Substitutions in a nanobody designed against ribosomal protein uL18

The target was large ribosomal subunit protein uL18: MISKPDKNKTRQKRHTRVRGKISGTADCPRLNVFRSNKNIYAQLIDDVAGVTLASASTLDKEVKVEGTKVEQAQQVGALVAQRAVKAGHKVVVFDRGGYLYHGRIAALATAARENGLEF

The starting nanobody, numbered sequentially like the target, was: QVQLVETGGGLVQAGGSLRLSCAASGRTSSFELMAWFRQAPGTEREFVALISYEGMIMYADSVKGRFVISRDNDKNMAYLQMNSLKSEDTAIYYCGAEPDDDDDDEELGPLGLYWGQGTQVTVSS

Structure prediction before any mutation:
């Protein structure tokens, strides 16, 4: 047996610790990013009300998954920003979810800024 | 290997409720994400809801406020409580699960998810 579940629990634990410092409100929601091996997810959260204000991911039909993971992240960032702006949000606080600001995370954030979010 | 089995589908009148369950089995115990999709005849499979291991939840706009997703990480179970059902909710509902590691031996469907066989939900007027 070579199956080792420890990696998943370690990553989950690290992700949870970093999030505990960042909180969103209706006036300045939290742009949360979650990255898995295959997909990337973004959601705009009002932590006070406990609601998601906008969201997007590679599971959305609007995201073309034929490109690179970076190109997919760009689409998700653009889509969540477009949805957030349509819902009346502009200034947000970025929560990179414990990931380094690099690669897919940076691509998502850059596309979100280019599509109207400020952070 | 990994198997996903959906249960809880059936026939229900509009305005009613159903609860779907998805049981994941196999050697892996860690799914980063569990999700529900649905497909009506003649349409593309569409996203319904997802929940991550740590409890991140997302819904499609068409079900927000009516459906509630949850999971039991210890049992590798995901649930979809479907309330205020409408005729347009009629579809085959599929459970999807994303493995948490980069070493999966089998890629069965789009988006890099393991997929169940689906369960039929029919909402009559």
């Amino acid at each position: 047996m070579i199956s080792k579940p420890d990696k998943n629990k370690t990553r989950q634990k690290r992700h949870t610790r970093v999030r505990g410092k960042i909180s969103g409100t209706a006036d300045c929601p939290r742009l949360n990013v979650f990255r898995s091996n295959k997909n990337i997810y973004a959601q705009l959260i009002d932590d006070v009300a406990g609601v998601t204000l906008a969201s997007a991911s590679t599971l959305d039909k609007e995201v073309k998954v034929e490109g690179t993971k970076v190109e997919q992240a760009q689409q998700v960032g653009a889509l969540v920003a477009q949805r957030a702006v349509k819902a009346g949000h502009k200034v947000v606080v970025f929560d990179r979810g414990g990931y380094l600001y690099h690669g897919r995370i940076a691509a998502l954030a850059t596309a979100a800024r280019e599509n109207g979010l400020e952070f | 290997q990994v198997q996903l089995v959906e249960t809880g589908g059936g026939l229900v009148q509009a305005g009613g409720s159903l609860r779907l369950s998805c049981a994941a089995s196999g050697r892996t115990s860690s799914f980063e994400l569990m999700a529900w999709f649905r497909q009506a005849p003649g349409t593309e499979r569409e996203f319904v809801a997802l929940i991550s291991y740590e409890g991140m939840i997302m819904y499609a706009d068409s079900v927000k406020g009516r459906f509630v997703i949850s999971r039991d990480n210890d049992k590798n179970m995901a649930y979809l409580q479907m309330n205020s059902l409408k005729s347009e909710d009629t579809a085959i509902y599929y459970c999807g699960a994303e493995p948490d590691d980069d070493d999966d031996d089998e890629e069965l469907g789009p988006l890099g998810l393991y997929w169940g066989q689906g369960t039929q939900v029919t909402v009559s007027s």

All structures and effects described here came from computational prediction, and none was confirmed by experiment.

The first candidate, E54K/E98A, underperformed the starting design in silico. In the binder's CDR2, E54 had rested against the target's Q12. In CDR3, E98 had hydrogen-bonded to the target's S36, N39 and Y41 and to the backbone of N37 and K38. The variant could not be placed reliably. Alanine has no polar side chain to sustain that network, a plausible cause, although the charge reversal at 54 may have contributed.

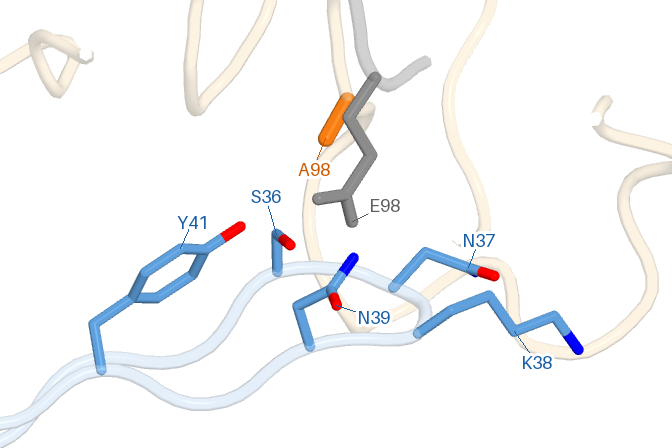
E98A beside target residues S36 to N39 and Y41, with the old side chain gray, the new one orange and the target's residues blue. Only one of the repeated predictions is pictured each time, with dashes for its possible hydrogen bonds; the text counts only contacts that most of the models share.

M56S/I57D, in CDR2, was computed to be unfavorable. Binder M56 had lain against the target's F34, Y41 and Q43, while I57 hydrogen-bonded to Q43 through its backbone. No dependable binding mode emerged. Serine would cover little of that aromatic surface, and aspartate might disturb the neighboring backbone, but the two effects were not separated.

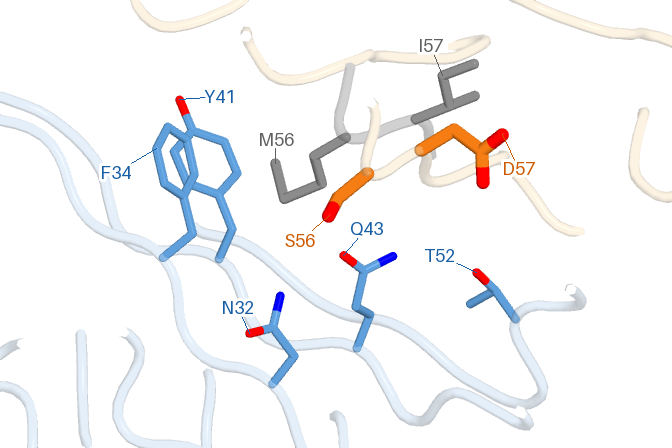
M56S/I57D with target residues N32, F34, Y41, Q43 and T52.

With L33Y/D100H, computed binding went down sharply. L33 in CDR1 had sat against the target's Y41, whereas D100 in CDR3 only grazed the target's N8 and R11. The new complex was too uncertain to interpret. A tyrosine ring may have crowded Y41, or the loss of an acid near R11 may have mattered.

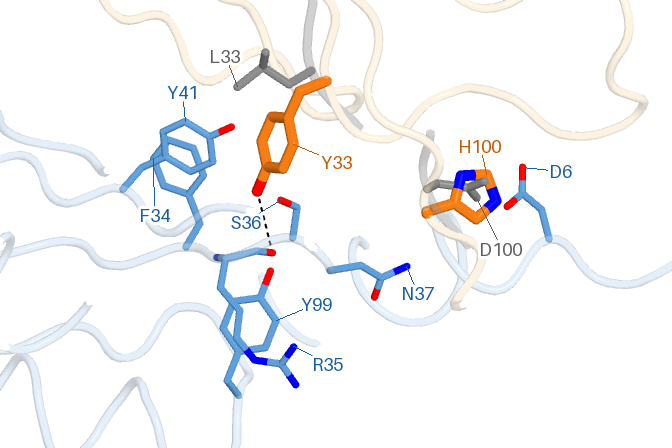
L33Y/D100H with target residues including F34, R35, S36 and Y41.

Y53Q/L111H came out ahead in the prediction and became the reference, the design on which further substitutions were made. In CDR2, Y53 had leaned on the target's Q12, and the glutamine found no lasting partner. In CDR3, H111 kept the leucine's backbone hydrogen bond to target N39 and its contact with L59, and added a hydrogen bond to the backbone of T58. Histidine offers both a flat packing face and polar nitrogens, which probably suited this spot, though it was never tested without Y53Q.

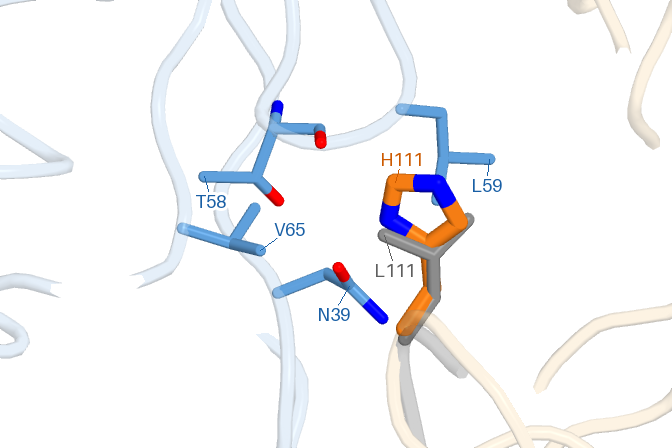
L111H with target residues N39, T58, L59 and V65.

The modelled interface deteriorated badly with M56I/H111G, and the reference stood. The binder's M56 had spanned target F34, Y41 and Q43, and H111 had engaged N39, T58 and L59. The variant's position on the target was unresolved. Glycine removes the imidazole and loosens the loop, while isoleucine lacks methionine's reach, so either could have been responsible.

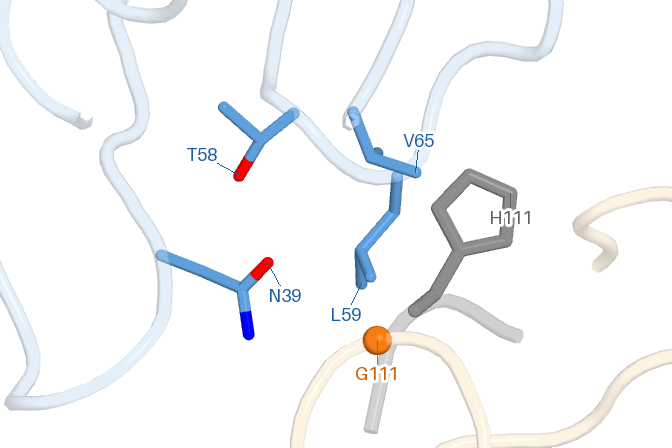
H111G with target residues N39, T58, L59 and V65.

P99T, a single substitution in CDR3, fell far behind in the prediction. The proline had only brushed the target's N37, and the threonine variant yielded no trustworthy complex. So slight a contact did not explain the loss. Proline restricts the backbone, and it may have held the adjacent E98 in position.

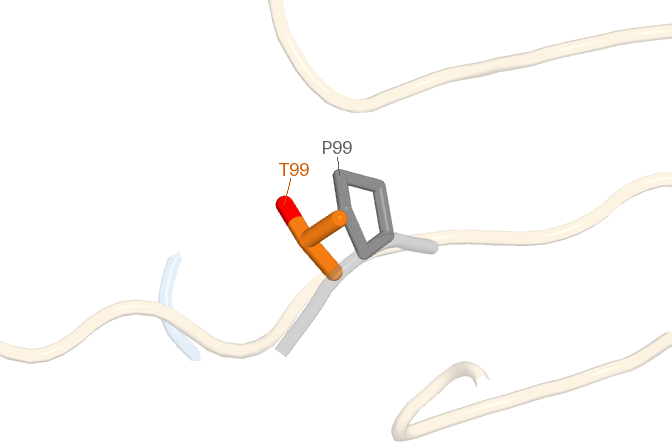
P99T laid onto the earlier design's pose, with no target residue near enough to draw.

L50I/L113V was computed to be strongly unfavorable. L50 in CDR2 had contacted the target's Y41, and L113 in CDR3 had lain at the fringe of the target's N39. Neither new residue could be assigned contacts with confidence. Both branch at the beta carbon, which could have altered local backbone geometry despite their similar hydrophobicity.

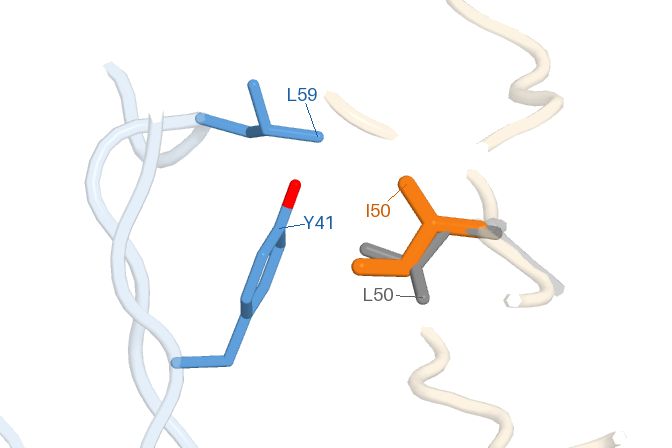
L50I laid onto the earlier design's pose, with target residues Y41 and L59.

E32Y left computed binding essentially unchanged and was not kept. In the reference, this CDR1 glutamate lay against the target's F34 and S36, and the tyrosine retained only S36. The position apparently needed neither the negative charge nor the F34 contact.

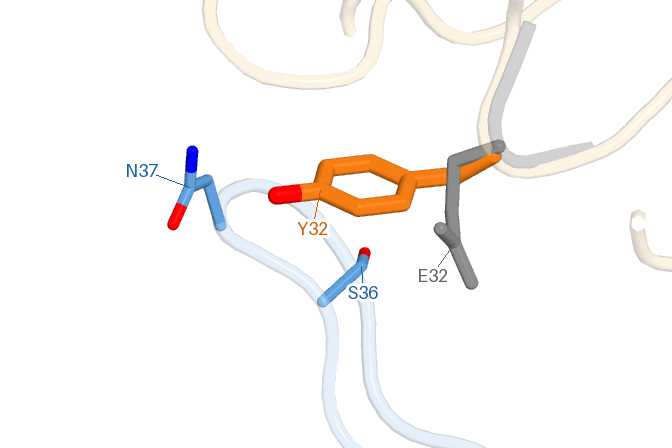
E32Y with target residues S36 and N37, the old binder laid onto the new pose.

L50S also performed about level with the reference in silico and was set aside. The serine gave up the leucine's contact with target Y41 and only skimmed L59, while binder D100 gained a salt bridge to target R11. That gain may have offset the lost packing. In any case, the prediction did not require a hydrophobic residue at 50.

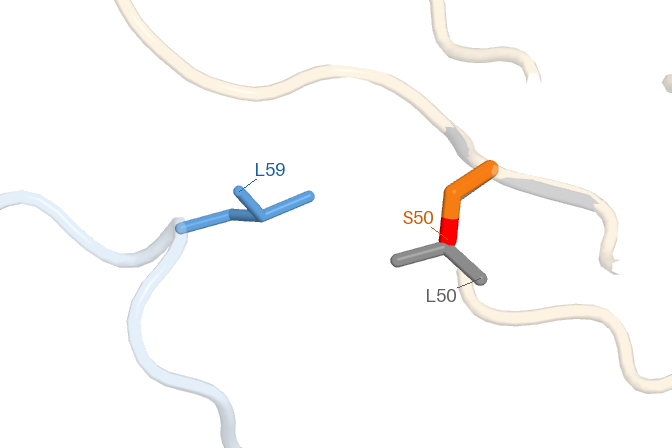
L50S with target residue L59, the old binder laid onto the new pose.

Computed binding went up with D101T/D102E, which became the new reference. Both CDR3 positions faced the target's N37. D101 had made only a glancing contact, whereas T101 formed a hydrogen bond through its backbone. D102 had hydrogen-bonded to N37, and the longer E102 simply rested against it. Removing a charge from this very acidic loop may have let it settle better, but the exchange of contacts did not clearly account for the gain.

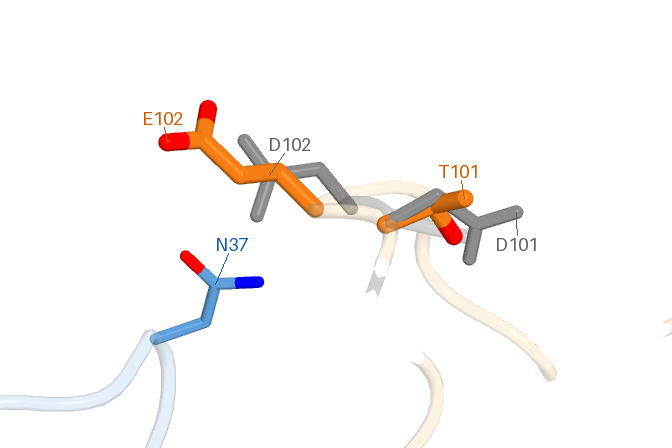
D101T/D102E with target residue N37, the old binder laid onto the new pose.

L33Y/G112D underperformed the reference by a wide margin in silico. Binder L33 had packed against target Y41, and G112 in CDR3 had been marginally in touch with target K38. The variant had no convincing placement. Tyrosine at 33 had now featured in two large losses, suggesting it was too bulky, although aspartate could also have strained a loop that relied on glycine.

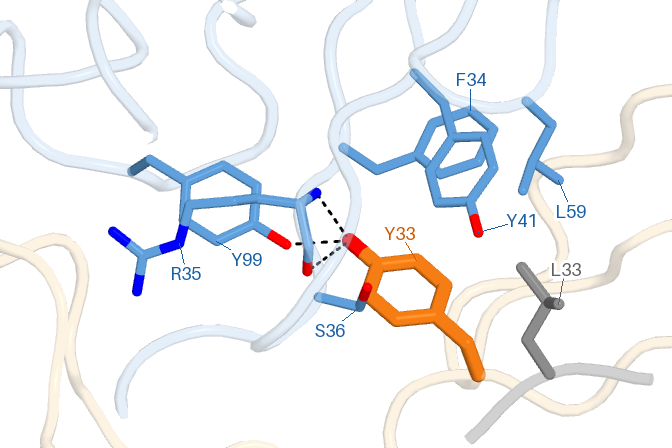
L33Y with target residues including F34, S36, Y41 and L59.

L50W/L108P likewise came out far behind in the prediction, with no well-defined complex. Binder L50 had adjoined target Y41, and L108 in CDR3 had only just reached target K38. A site that accepted serine may have lacked room for tryptophan, or proline may have bent CDR3 out of shape.

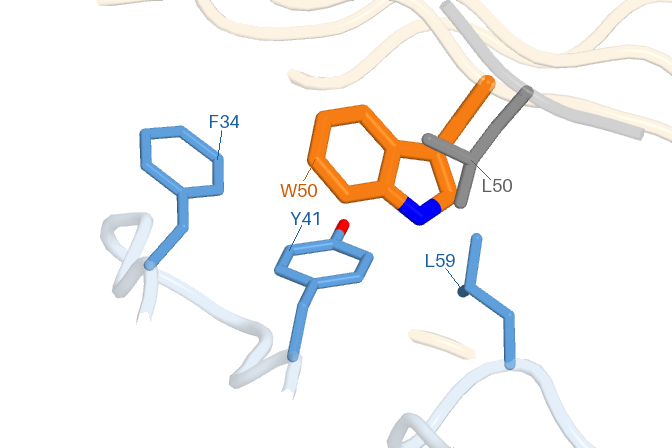
L50W with target residues F34, Y41 and L59.

With L33I alone, the modelled interface improved, and the substitution was carried forward. The binder's isoleucine lay against target Y41, just as the leucine had, so no new contact explained the result. Its different branching may have fitted the ring more closely, consistent with a site that preferred a compact aliphatic residue to tyrosine.

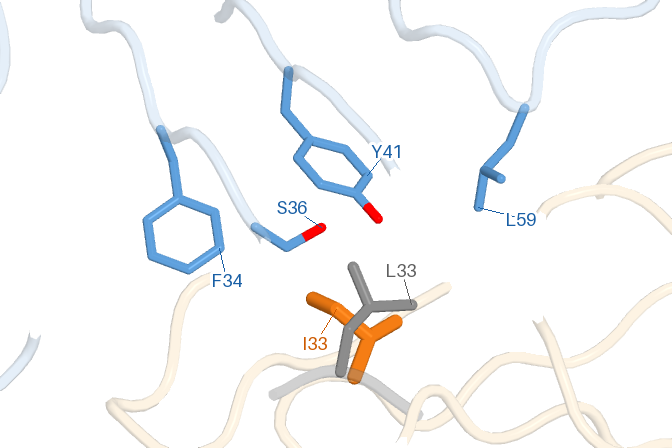
L33I with target residues F34, S36, Y41 and L59.

E98H sent computed binding steeply down. The binder's glutamate had hydrogen-bonded to the target's S36 and N39 and to the backbone of N37 and K38, also lying against K38. Histidine barely reached S36 and N37, and a new backbone hydrogen bond from binder E102 to N37 did not compensate. This substitution isolated position 98, where a carboxylate seemed well suited to accepting hydrogen bonds from around the target loop.

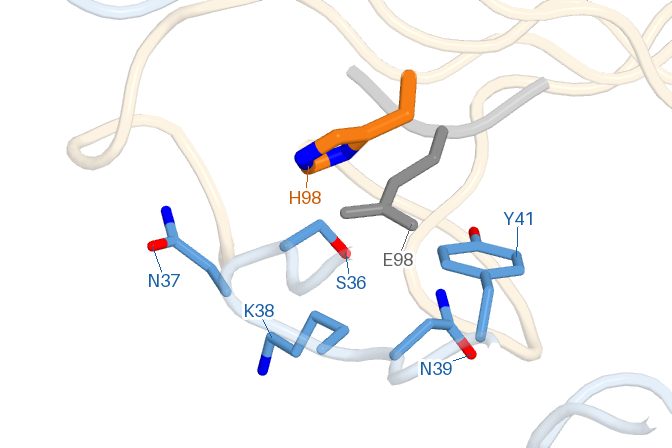
E98H with target residues S36 to N39 and Y41.

E98Y/P99V was computed to be highly unfavorable and gave no credible pose. It removed the binder glutamate that gripped the target's S36 to N39 loop, along with the proline that skirted N37. Each position had already proved sensitive alone, so both substitutions probably contributed.

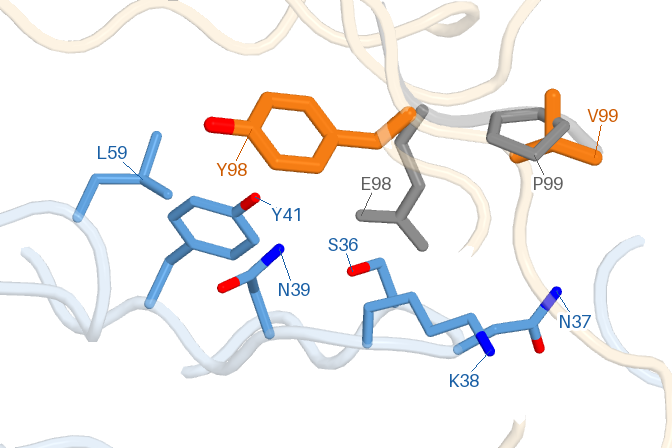
E98Y/P99V laid onto the earlier design's pose, with target residues S36 to N39, Y41 and L59.

The best design overall combined L33I, Y53Q, D101T, D102E and L111H, and it far outperformed the start in silico, with a confidently modelled interface: QVQLVETGGGLVQAGGSLRLSCAASGRTSSFEIMAWFRQAPGTEREFVALISQEGMIMYADSVKGRFVISRDNDKNMAYLQMNSLKSEDTAIYYCGAEPDTEDDDEELGPHGLYWGQGTQVTVSS

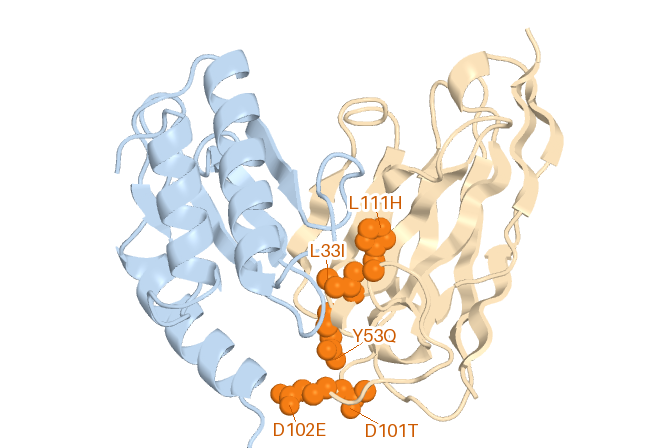
The final complex, with the target pale blue, the binder pale orange and the side chains that differ from the start as orange spheres.

Against this target, the predictions favor a binder that anchors the S36 to N39 loop with a glutamate at 98, backed by proline at 99. They favor nonpolar cover for the target's strand surface around F34, Y41 and Q43, supplied by binder I33, M56 and M58, with the backbone of I57 bonding to Q43. Target L59 was met by framework F37 and F47 and by H111, which also bonded to N39 and T58. H111 and T101 each arrived with a partner substitution, so their individual value remained uncertain. At the edges, binder D104 and E46 formed salt bridges with target K38 and K61, though neither was tested.

Binder position 32 tolerated tyrosine and position 50 tolerated serine, without benefit. The predictions argue most clearly against replacing E98 or P99. On the weaker evidence of paired substitutions, they also disfavor large aromatics at 33 or 50, shorter side chains at 56, and changes to CDR3 that add or remove a glycine or proline.